The target is a bacterial cupin type-2 domain-containing protein: MHAVHPDQLEKEVWEGFPFYTLVPPVVGRNVEVYELEITQANPHKHEGENQIYIVRTGKGIMRIDDEAQEVGPGWVVHIPTGKMHSLEPLDGSSVVVYSIKHMLQPDVGA

The starting binder is a nanobody: QVQLQESGGGLVQAGGSLRLSCAASGRTDSLRIMGWFRQAPGKEREFVAAVYLGVGVTYYADSVKGRFTISRDNAKNTVFLQMNSLKPEDTAVYYCAGAKKPVDLSDESKADYWGKGTQVTVSS

Predicted starting complex, target first:
Amino acid sequence: MHAVHPDQLEKEVWEGFPFYTLVPPVVGRNVEVYELEITQANPHKHEGENQIYIVRTGKGIMRIDDEAQEVGPGWVVHIPTGKMHSLEPLDGSSVVVYSIKHMLQPDVGA
Amino acid sequence: QVQLQESGGGLVQAGGSLRLSCAASGRTDSLRIMGWFRQAPGKEREFVAAVYLGVGVTYYADSVKGRFTISRDNAKNTVFLQMNSLKPEDTAVYYCAGAKKPVDLSDESKADYWGKGTQVTVSS
């Protein structure tokens, strides 16, 4: 059984962005799970993965390409591969999400 | 950049134990996973063990499960490989490896950094 809580883990940083790794590739295979604390909008995109954000705490504006949606605790957002996206916190706070990444496999034929 | 330095290699009798260390220096905050590979004479380099530095999940090659234990001390930017019940077949140069992303390090092409290696010799 693999069961973890961010309070039991050491905080990691990617390009100044704090996060926790909850389910690494060796456990989840094509699925990885992180907890992100988002303190400002950071528009970006990824190839080769789908993402799902599950909002744990805080409120924000989720943007995917030219669509926007206000989100808060309990909201679930699917971010398709290759889409530009950002989550902008509202009310001067942070938004904490679980990020579930489904890593797309290259087509290997038959 | 990150530099990896192995230590603790040497000569040991079969059934004995040895503990390897790998100290990381430089931009160590970029490391997500560290691990060990080994290369015996005339063989390809093979995966031994890895640990994710944040979540602490460990995993091992089948040939060393139950005998080797990888651990980490993040305050010292160091990982350890405790090798117990050593066999002559464990004789190899052991390399420390690390990656900037939380990859599956058993694929050596995913490693970003390598140490110079330390010799382990297990005599019968």
């Amino acid at each position: 059984m693999h069961a973890v809580h961010p309070d039991q883990l050491e905080k990691e940083v990617w390009e100044g962005f704090p996060f926790y790794t909850l389910v690494p590739p060796v456990v989840g295979r094509n699925v990885e799970v992180y907890e992100l604390e988002i303190t400002q909008a950071n528009p970006h995109k990824h190839e080769g993965e789908n993402q799902i954000y599950i909002v744990r705490t805080g409120k924000g504006i989720m943007r995917i390409d030219d669509e926007a949606q206000e989100v808060g605790p309990g909201w679930v957002v699917h971010i398709p591969t290759g889409k530009m996206h950002s989550l902008e916190p509202l009310d001067g706070s942070s938004v904490v999400v679980y990020s579930i990444k489904h890593m797309l496999q290259p087509d290997v034929g038959a | 950049q990150v530099q990896l330095q192995e230590s603790g290699g040497g000569l040991v009798q079969a059934g004995g134990s040895l503990r390897l260390s790998c100290a990381a220096s430089g931009r160590t905050d970029s490391l997500r996973i560290m691990g060990w590979f080994r290369q015996a004479p005339g063989k390809e380099r093979e995966f031994v063990a890895a640990v994710y530095l944040g979540v602490g999940v460990t995993y091992y090659a089948d040939s060393v499960k139950g005998r080797f234990t990888i651990s980490r001390d993040n305050a010292k930017n160091t990982v350890f490989l405790q090798m117990n019940s050593l066999k002559p077949e464990d004789t190899a140069v052991y390399y420390c490896a690390g990656a900037k992303k939380p990859v599956d390090l058993s694929d050596e092409s995913k490693a970003d950094y390598w140490g110079k290696g330390t010799q382990v010799t297990v005599s019968s």

The site combines strand residues of the target, including Glu12, Phe19, Thr21 and Tyr34, with loop residues such as Leu9, Glu10 and Pro24 and a helical stretch of Pro25, Val26 and Val27. Numbering is sequential along each chain, and every change is made in the nanobody. All structures and binding outcomes here come from computation, and none has been measured. The starting design has no reliably predicted position on the target.

## Variant 1: position 57

Q: Would you expect changing valine 57 to tyrosine to destabilise the complex?

A: No, the complex is likely stabilised. The nanobody now takes up a defined position, with Tyr57, in its CDR2 loop, against the target's Val27. The larger ring probably reaches hydrophobic surface that valine cannot. This becomes the best design so far.

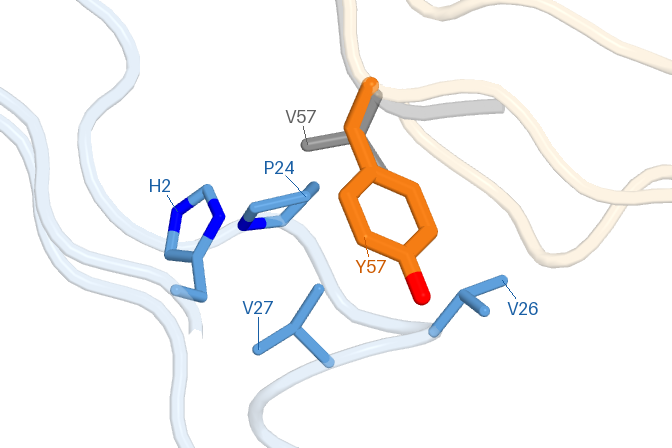
Valine 57 (old side chain, gray) to tyrosine (new, orange), with target residues His2, Pro24, Val26 and Val27 in blue. Here and below, any dashes link polar atoms that lie close in one sampled model; the text follows the consensus of the predictions, so the two can differ.

## Variant 2: positions 55 and 104

Q: Does changing valine 55 to serine and aspartate 104 to valine raise binding?

A: It doesn't; predicted binding falls sharply. Val55 in CDR2 had nestled against the target's Leu9, Thr21 and Pro24, and Asp104 in CDR3 against its Val26. The variant has no clear placement, and this pair alone cannot show which change is responsible.

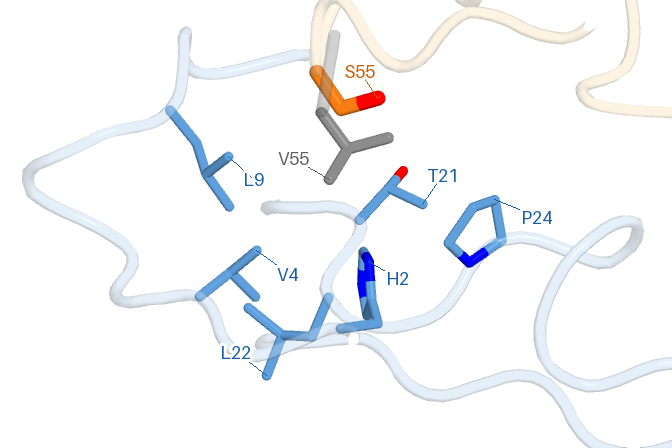
Valine 55 to serine, with target residues Leu9, Thr21 and Pro24.

## Variant 3: position 32

Q: Is the arginine 32 to glutamine variant worth pursuing?

A: No, it is predicted to bind worse. Arg32 in CDR1 forms a salt bridge with the target's Glu12 and lies against its Phe19. Neutral glutamine cannot keep that charge pairing, though with the variant's position uncertain, the cause is too.

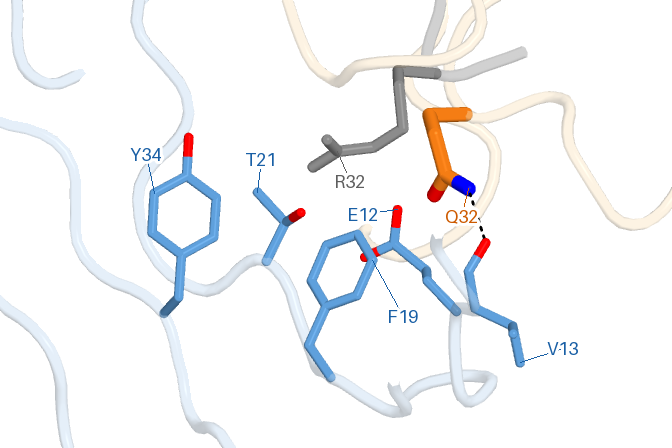
Arginine 32 to glutamine, with target residues Glu12, Val13 and Phe19.

## Variant 4: position 55

Q: Would you expect changing valine 55 to aspartate to destabilise the complex?

A: Yes, it is likely much less stable, and no convincing binding mode remains. Aspartate brings a charge to the largely nonpolar patch at the target's Leu9, Thr21 and Pro24. Shedding water to sit there is probably costly.

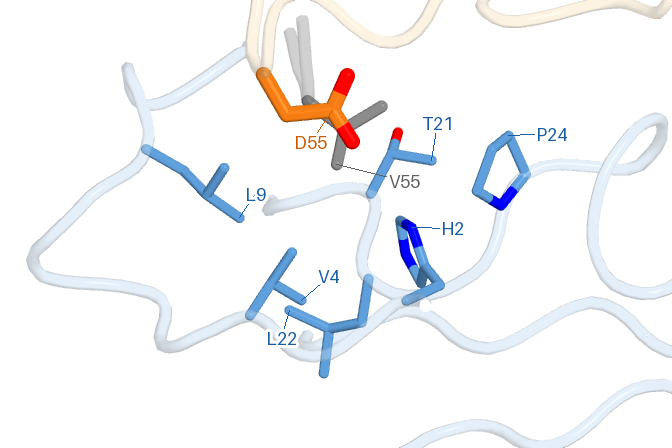
Valine 55 to aspartate, with target residues Leu9, Thr21 and Pro24.

## Variant 5: position 102

Q: Does changing proline 102 to aspartate raise binding?

A: It doesn't; it lowers predicted binding. Pro102 in CDR3 rests on the target's Pro25, whereas the aspartate variant cannot be placed reliably. A negative charge may be unwelcome so close to the target's Glu32.

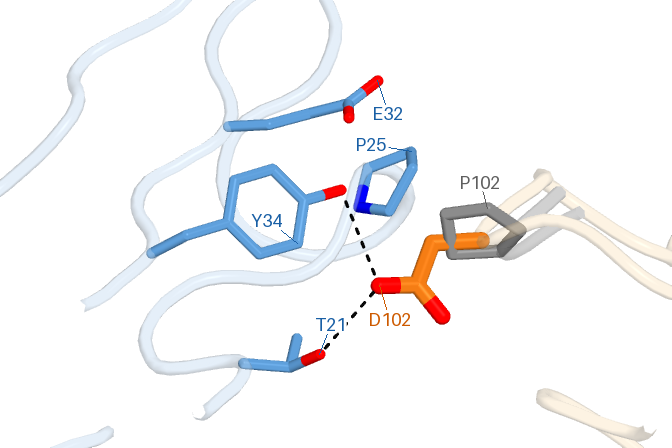
Proline 102 to aspartate, with target residues Thr21, Pro25, Glu32 and Tyr34.

## Variant 6: position 53

Q: Is the leucine 53 to alanine variant worth pursuing?

A: No, it is predicted to bind far worse and loses its defined position. Leu53 only grazes the target's Glu10, so the contacts don't explain this. The leucine may help hold CDR2 in shape.

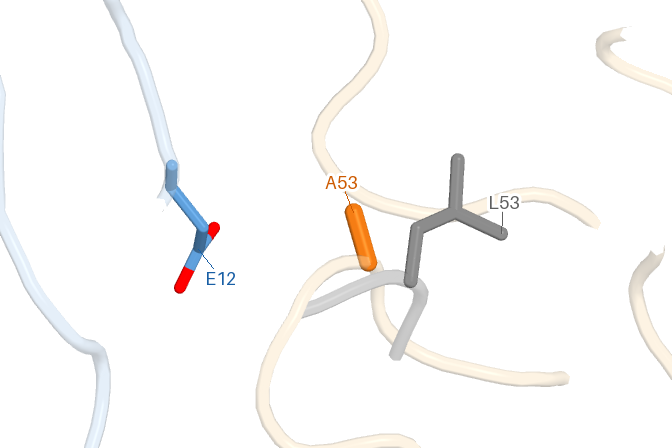
Leucine 53 to alanine, with target residue Glu12.

## Variant 7: position 52

Q: Would you expect changing tyrosine 52 to alanine to destabilise the complex?

A: Yes, it is likely destabilised by a large margin. Tyr52 in CDR2 covers the target's Pro24, Pro25 and Val26 and hydrogen bonds to that valine's backbone. With alanine, the fit becomes uncertain. Aromatic rings stack well against prolines, and a methyl group probably leaves too much of this surface bare.

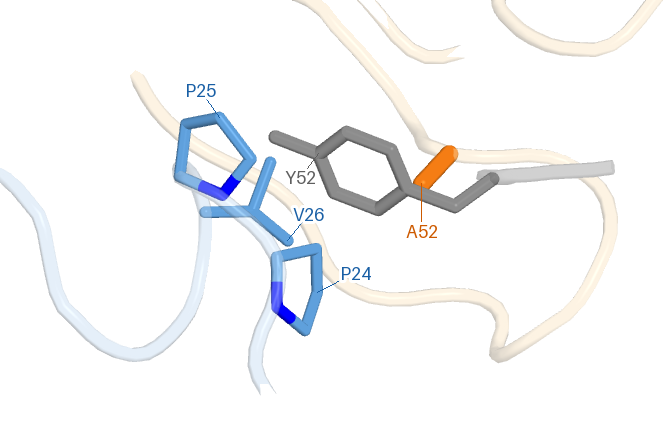
Tyrosine 52 to alanine, with target residues Pro24, Pro25 and Val26.

## Variant 8: position 59

Q: Does changing tyrosine 59 to tryptophan raise binding?

A: It doesn't; predicted binding drops steeply. Tyr59 in CDR2 leans on the target's Val26, and the tryptophan variant finds no dependable placement. Both residues are aromatic, so the broader double ring may simply be the wrong shape.

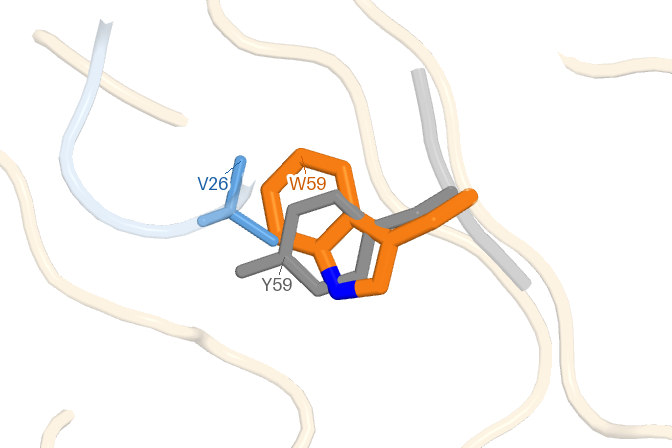
Tyrosine 59 to tryptophan, with target residue Val26.

## Variant 9: position 52

Q: Is the tyrosine 52 to phenylalanine variant worth pursuing?

A: Yes, it is predicted to bind better. Phe52 still covers the target's Pro24, Pro25 and Val26, but gives up the hydrogen bond to the Val26 backbone. The binder's Tyr57 also gains contact with the target's Pro24. The ring seems to be what matters, and removing its hydroxyl may let the loop sit more snugly. Phe52 joins Tyr57 in the best design so far.

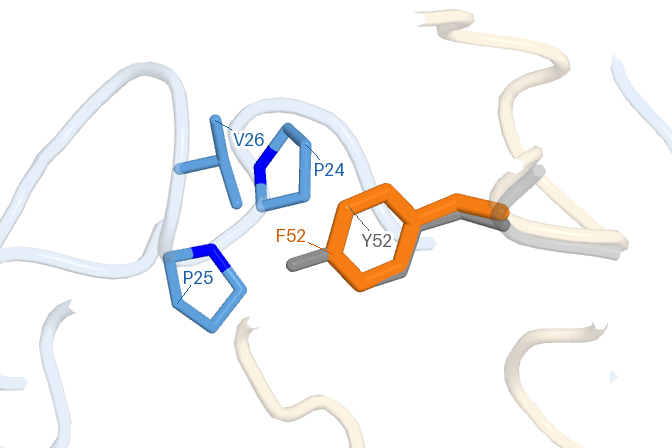
Tyrosine 52 to phenylalanine, with target residues Pro24, Pro25 and Val26.

## Variant 10: position 32

Q: Would you expect changing arginine 32 to threonine to destabilise the complex?

A: No, its stability likely stays about the same. The salt bridge to the target's Glu12 and a hydrogen bond to its Val13 backbone disappear, and threonine just brushes Glu12 and Phe19.

The interface also shifts. In CDR2, Gly54, Val55 and Tyr57 lose contact with the target's Glu10, Thr21 and Pro24, respectively. In CDR3, Lys101 reaches the target's Trp14, and Pro102 its Phe19 and Tyr34. These gains may offset the losses, so the salt bridge looks replaceable, although glutamine fared worse in an earlier design. Arg32 stays.

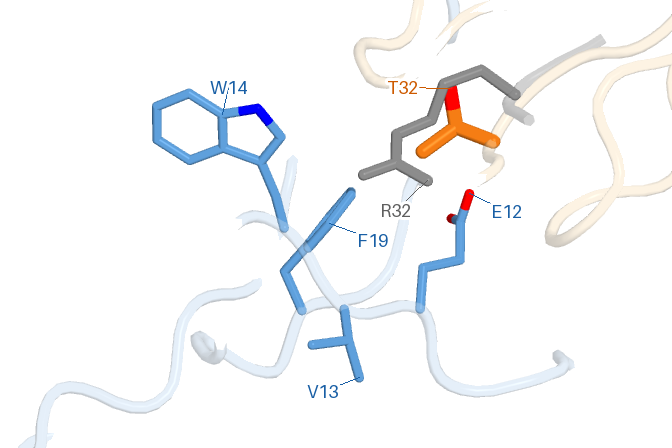
Arginine 32 to threonine, with target residues Glu12, Val13, Trp14 and Phe19.

## Variant 11: position 106

Q: Does changing serine 106 to valine raise binding?

A: It doesn't; predicted binding is far lower, with no settled orientation. Ser106 makes no consistent contact with the target, so the interface offers no explanation. Branched valine might disturb the shape of CDR3.

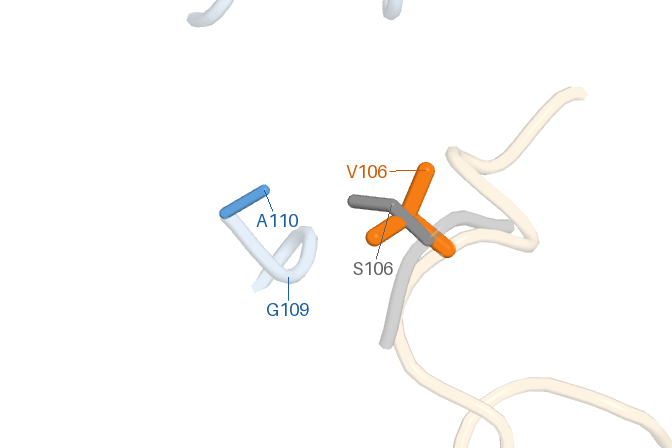
Serine 106 to valine, with target residues Gly109 and Ala110.

## Variant 12: positions 54 and 110

Q: Is a variant changing glycine 54 to lysine and lysine 110 to phenylalanine worth pursuing?

A: No, it is predicted to bind far worse. Gly54 makes a backbone-to-backbone hydrogen bond with the target's Glu10, while Lys110 in CDR3 has no lasting contact. The variant's placement is unresolved. A side chain at 54 could crowd that close approach, but the two effects cannot be separated.

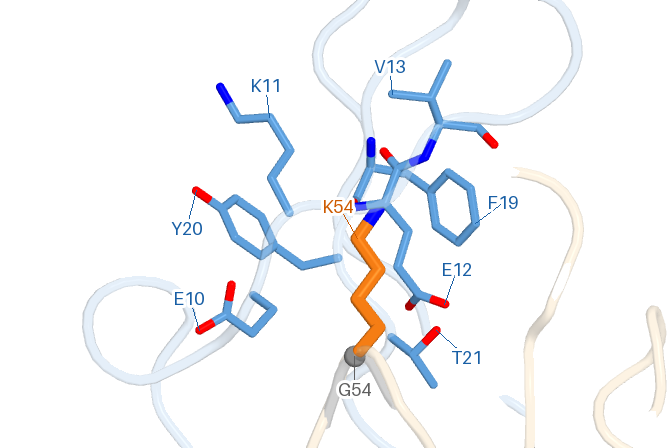
Glycine 54 to lysine, laid onto the earlier design's pose, with target residues Glu10, Lys11 and Glu12.

## Variant 13: position 55

Q: Would you expect changing valine 55 to threonine to destabilise the complex?

A: Yes, it is likely destabilised severely. Threonine is nearly valine's shape, with a hydroxyl replacing one methyl, yet the clear fit against the target's Leu9, Thr21 and Pro24 is gone. Together with the aspartate result, this suggests that the patch needs a nonpolar partner.

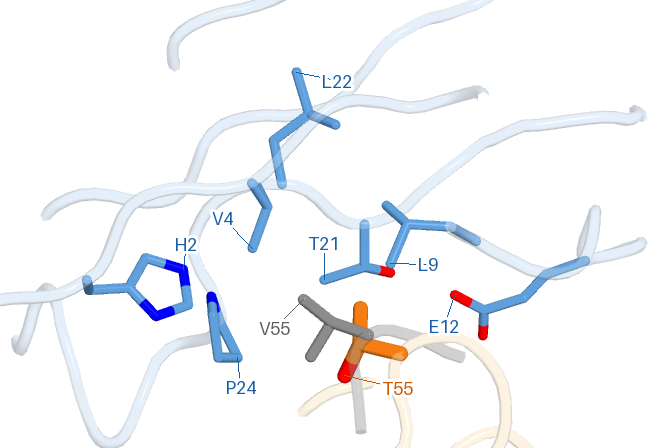
Valine 55 to threonine, with target residues Leu9, Thr21 and Pro24.

## Variant 14: positions 52 and 57

Q: Does changing phenylalanine 52 to tyrosine and tyrosine 57 to histidine raise binding?

A: It doesn't; predicted binding falls a long way. Phe52 had covered the target's Pro24, Pro25 and Val26, and Tyr57 its His2, Pro24, Val26 and Val27. Now no placement is trustworthy. Variant 1 has a defined position and differs from this one only at 57, so the smaller, more polar histidine is probably a poor match for that surface.

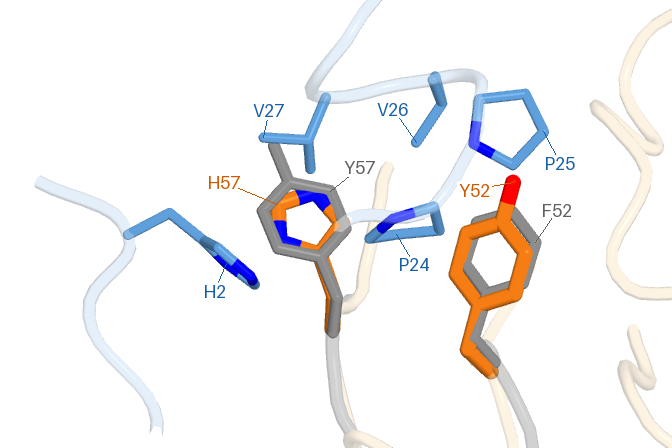
Phenylalanine 52 to tyrosine and tyrosine 57 to histidine, with target residues His2, Pro24, Pro25, Val26 and Val27.

## Variant 15: positions 101 and 102

Q: Is a variant changing lysine 101 to arginine and proline 102 to asparagine worth pursuing?

A: Yes, it is predicted to bind far better. Asn102 keeps proline's contact with the target's Pro25 and adds hydrogen bonds to its Thr21 and Tyr34. Arg101 lightly touches the target's Met103, where lysine had no regular partner, and Tyr57 slips off the target's Pro24.

A neutral amide can both donate and accept hydrogen bonds, which may suit those two hydroxyls without the charge that aspartate brought. Neither change is tested alone, however, so the gain belongs to the pair. Both enter the best design so far.

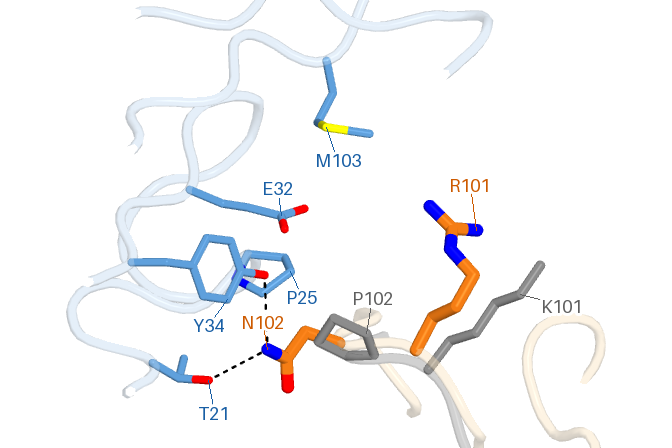
Lysine 101 to arginine and proline 102 to asparagine, with target residues Thr21, Pro25, Tyr34 and Met103.

## Variant 16: position 104

Q: Would you expect changing aspartate 104 to leucine to destabilise the complex?

A: Yes, it is likely far less stable, with no clear binding mode. Asp104 sits against the target's Val26, which would seem to invite leucine, so the contact doesn't explain the loss. Aspartate may instead support the conformation of CDR3.

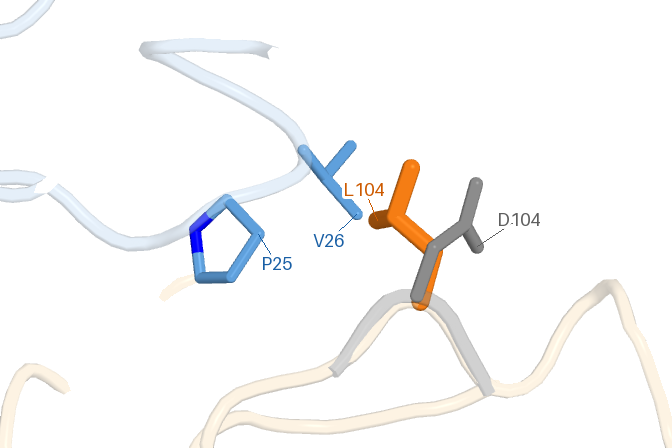
Aspartate 104 to leucine, laid onto the earlier design's pose, with target residues Pro25 and Val26.

## Variant 17: positions 52 and 102

Q: Does changing phenylalanine 52 to glycine and asparagine 102 to glutamine raise binding?

A: It doesn't; predicted binding is much weaker and the placement doubtful. Glycine removes the ring over the target's Pro24, Pro25 and Val26, while glutamine lengthens the side chain that hydrogen bonded to its Thr21 and Tyr34. The alanine result at 52 suggests that losing the ring could suffice, leaving glutamine's effect unknown.

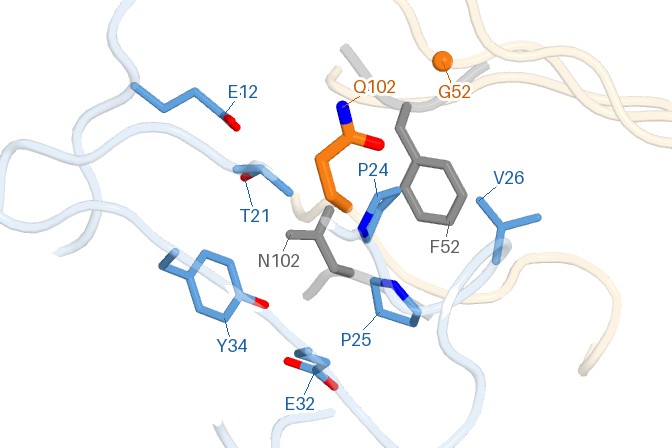
Phenylalanine 52 to glycine and asparagine 102 to glutamine, with target residues Thr21, Pro24, Pro25, Val26 and Tyr34.

## Variant 18: position 59

Q: Is the tyrosine 59 to aspartate variant worth pursuing?

A: No, it is predicted to bind far worse. A short, charged side chain replaces the ring beside the target's Val26, and the nanobody no longer settles into place. Since tryptophan also fares badly, this spot probably needs tyrosine's size as well as its nonpolar face.

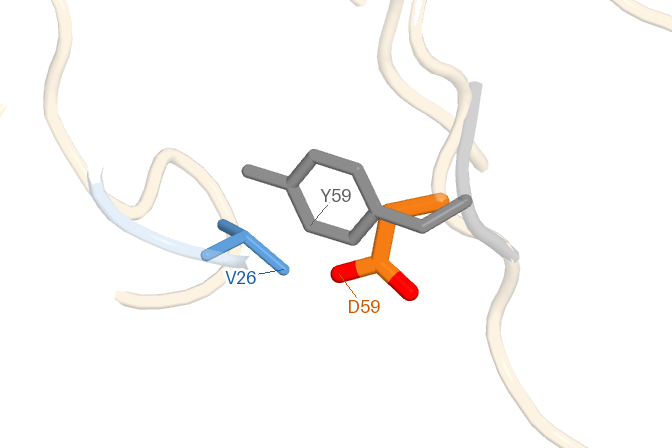
Tyrosine 59 to aspartate, laid onto the earlier design's pose, with target residue Val26.

## Variant 19: position 104

Q: Would you expect changing aspartate 104 to isoleucine to destabilise the complex?

A: Yes, it is likely destabilised, though less than with leucine. Ile104 keeps the contact with the target's Val26 and adds one with its Pro25. Extra contact does not explain a loss, which again hints that aspartate does something for the loop itself. Asp104 stays.

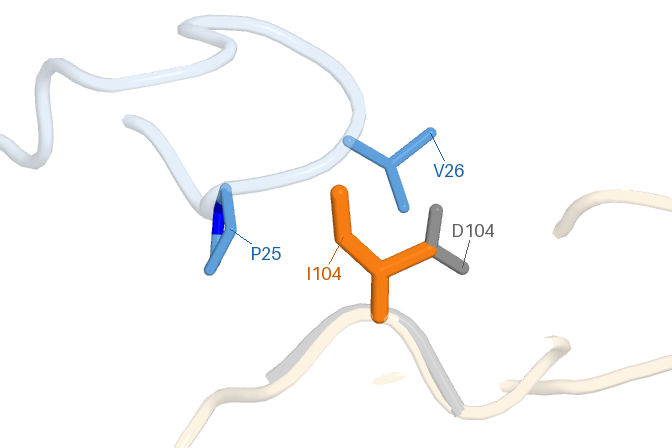
Aspartate 104 to isoleucine, with target residues Pro25 and Val26.

## The resulting design

The best design overall is variant 15: QVQLQESGGGLVQAGGSLRLSCAASGRTDSLRIMGWFRQAPGKEREFVAAVFLGVGYTYYADSVKGRFTISRDNAKNTVFLQMNSLKPEDTAVYYCAGAKRNVDLSDESKADYWGKGTQVTVSS

It carries Phe52, Tyr57, Arg101 and Asn102 and is predicted to bind far better than the start, with moderate confidence in the modelled interface.

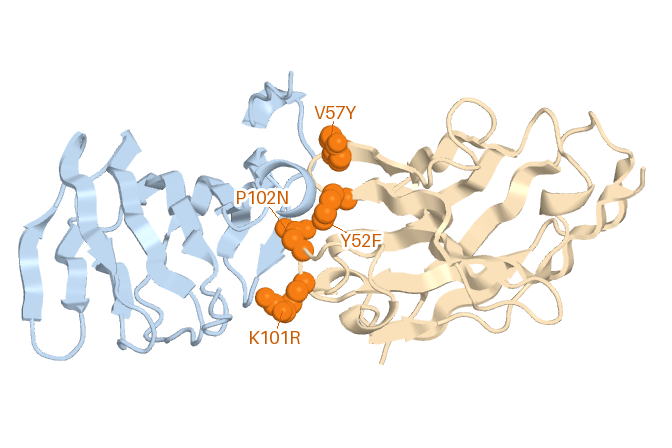
The whole final complex, with the target in pale blue, the binder in pale orange and side chains that differ from the start as orange spheres.

## What this target wants

The predictions favor aromatic cover for the target's stretch from Pro24 to Val27: phenylalanine at binder position 52 and tyrosines at 57 and 59. They also favor nonpolar valine at 55, against the target's Leu9, Thr21 and Pro24.

Polar contacts complete the modelled interface. The binder's Asn102, favored together with Arg101, hydrogen bonds to the target's Thr21 and Tyr34. Gly54 pairs with the backbone of the target's Glu10, which framework residue Asn74 also touches. Arg32 bridges to the target's Glu12, although threonine there does about as well.

The predictions argue against polar residues at 55, tiny ones at 52, histidine at 57, tryptophan or aspartate at 59, glutamine at 32, aspartate at 102 and hydrophobic replacements for Asp104. They also favor keeping Leu53 and Ser106, which make little or no contact with the target but may help shape the loops that do.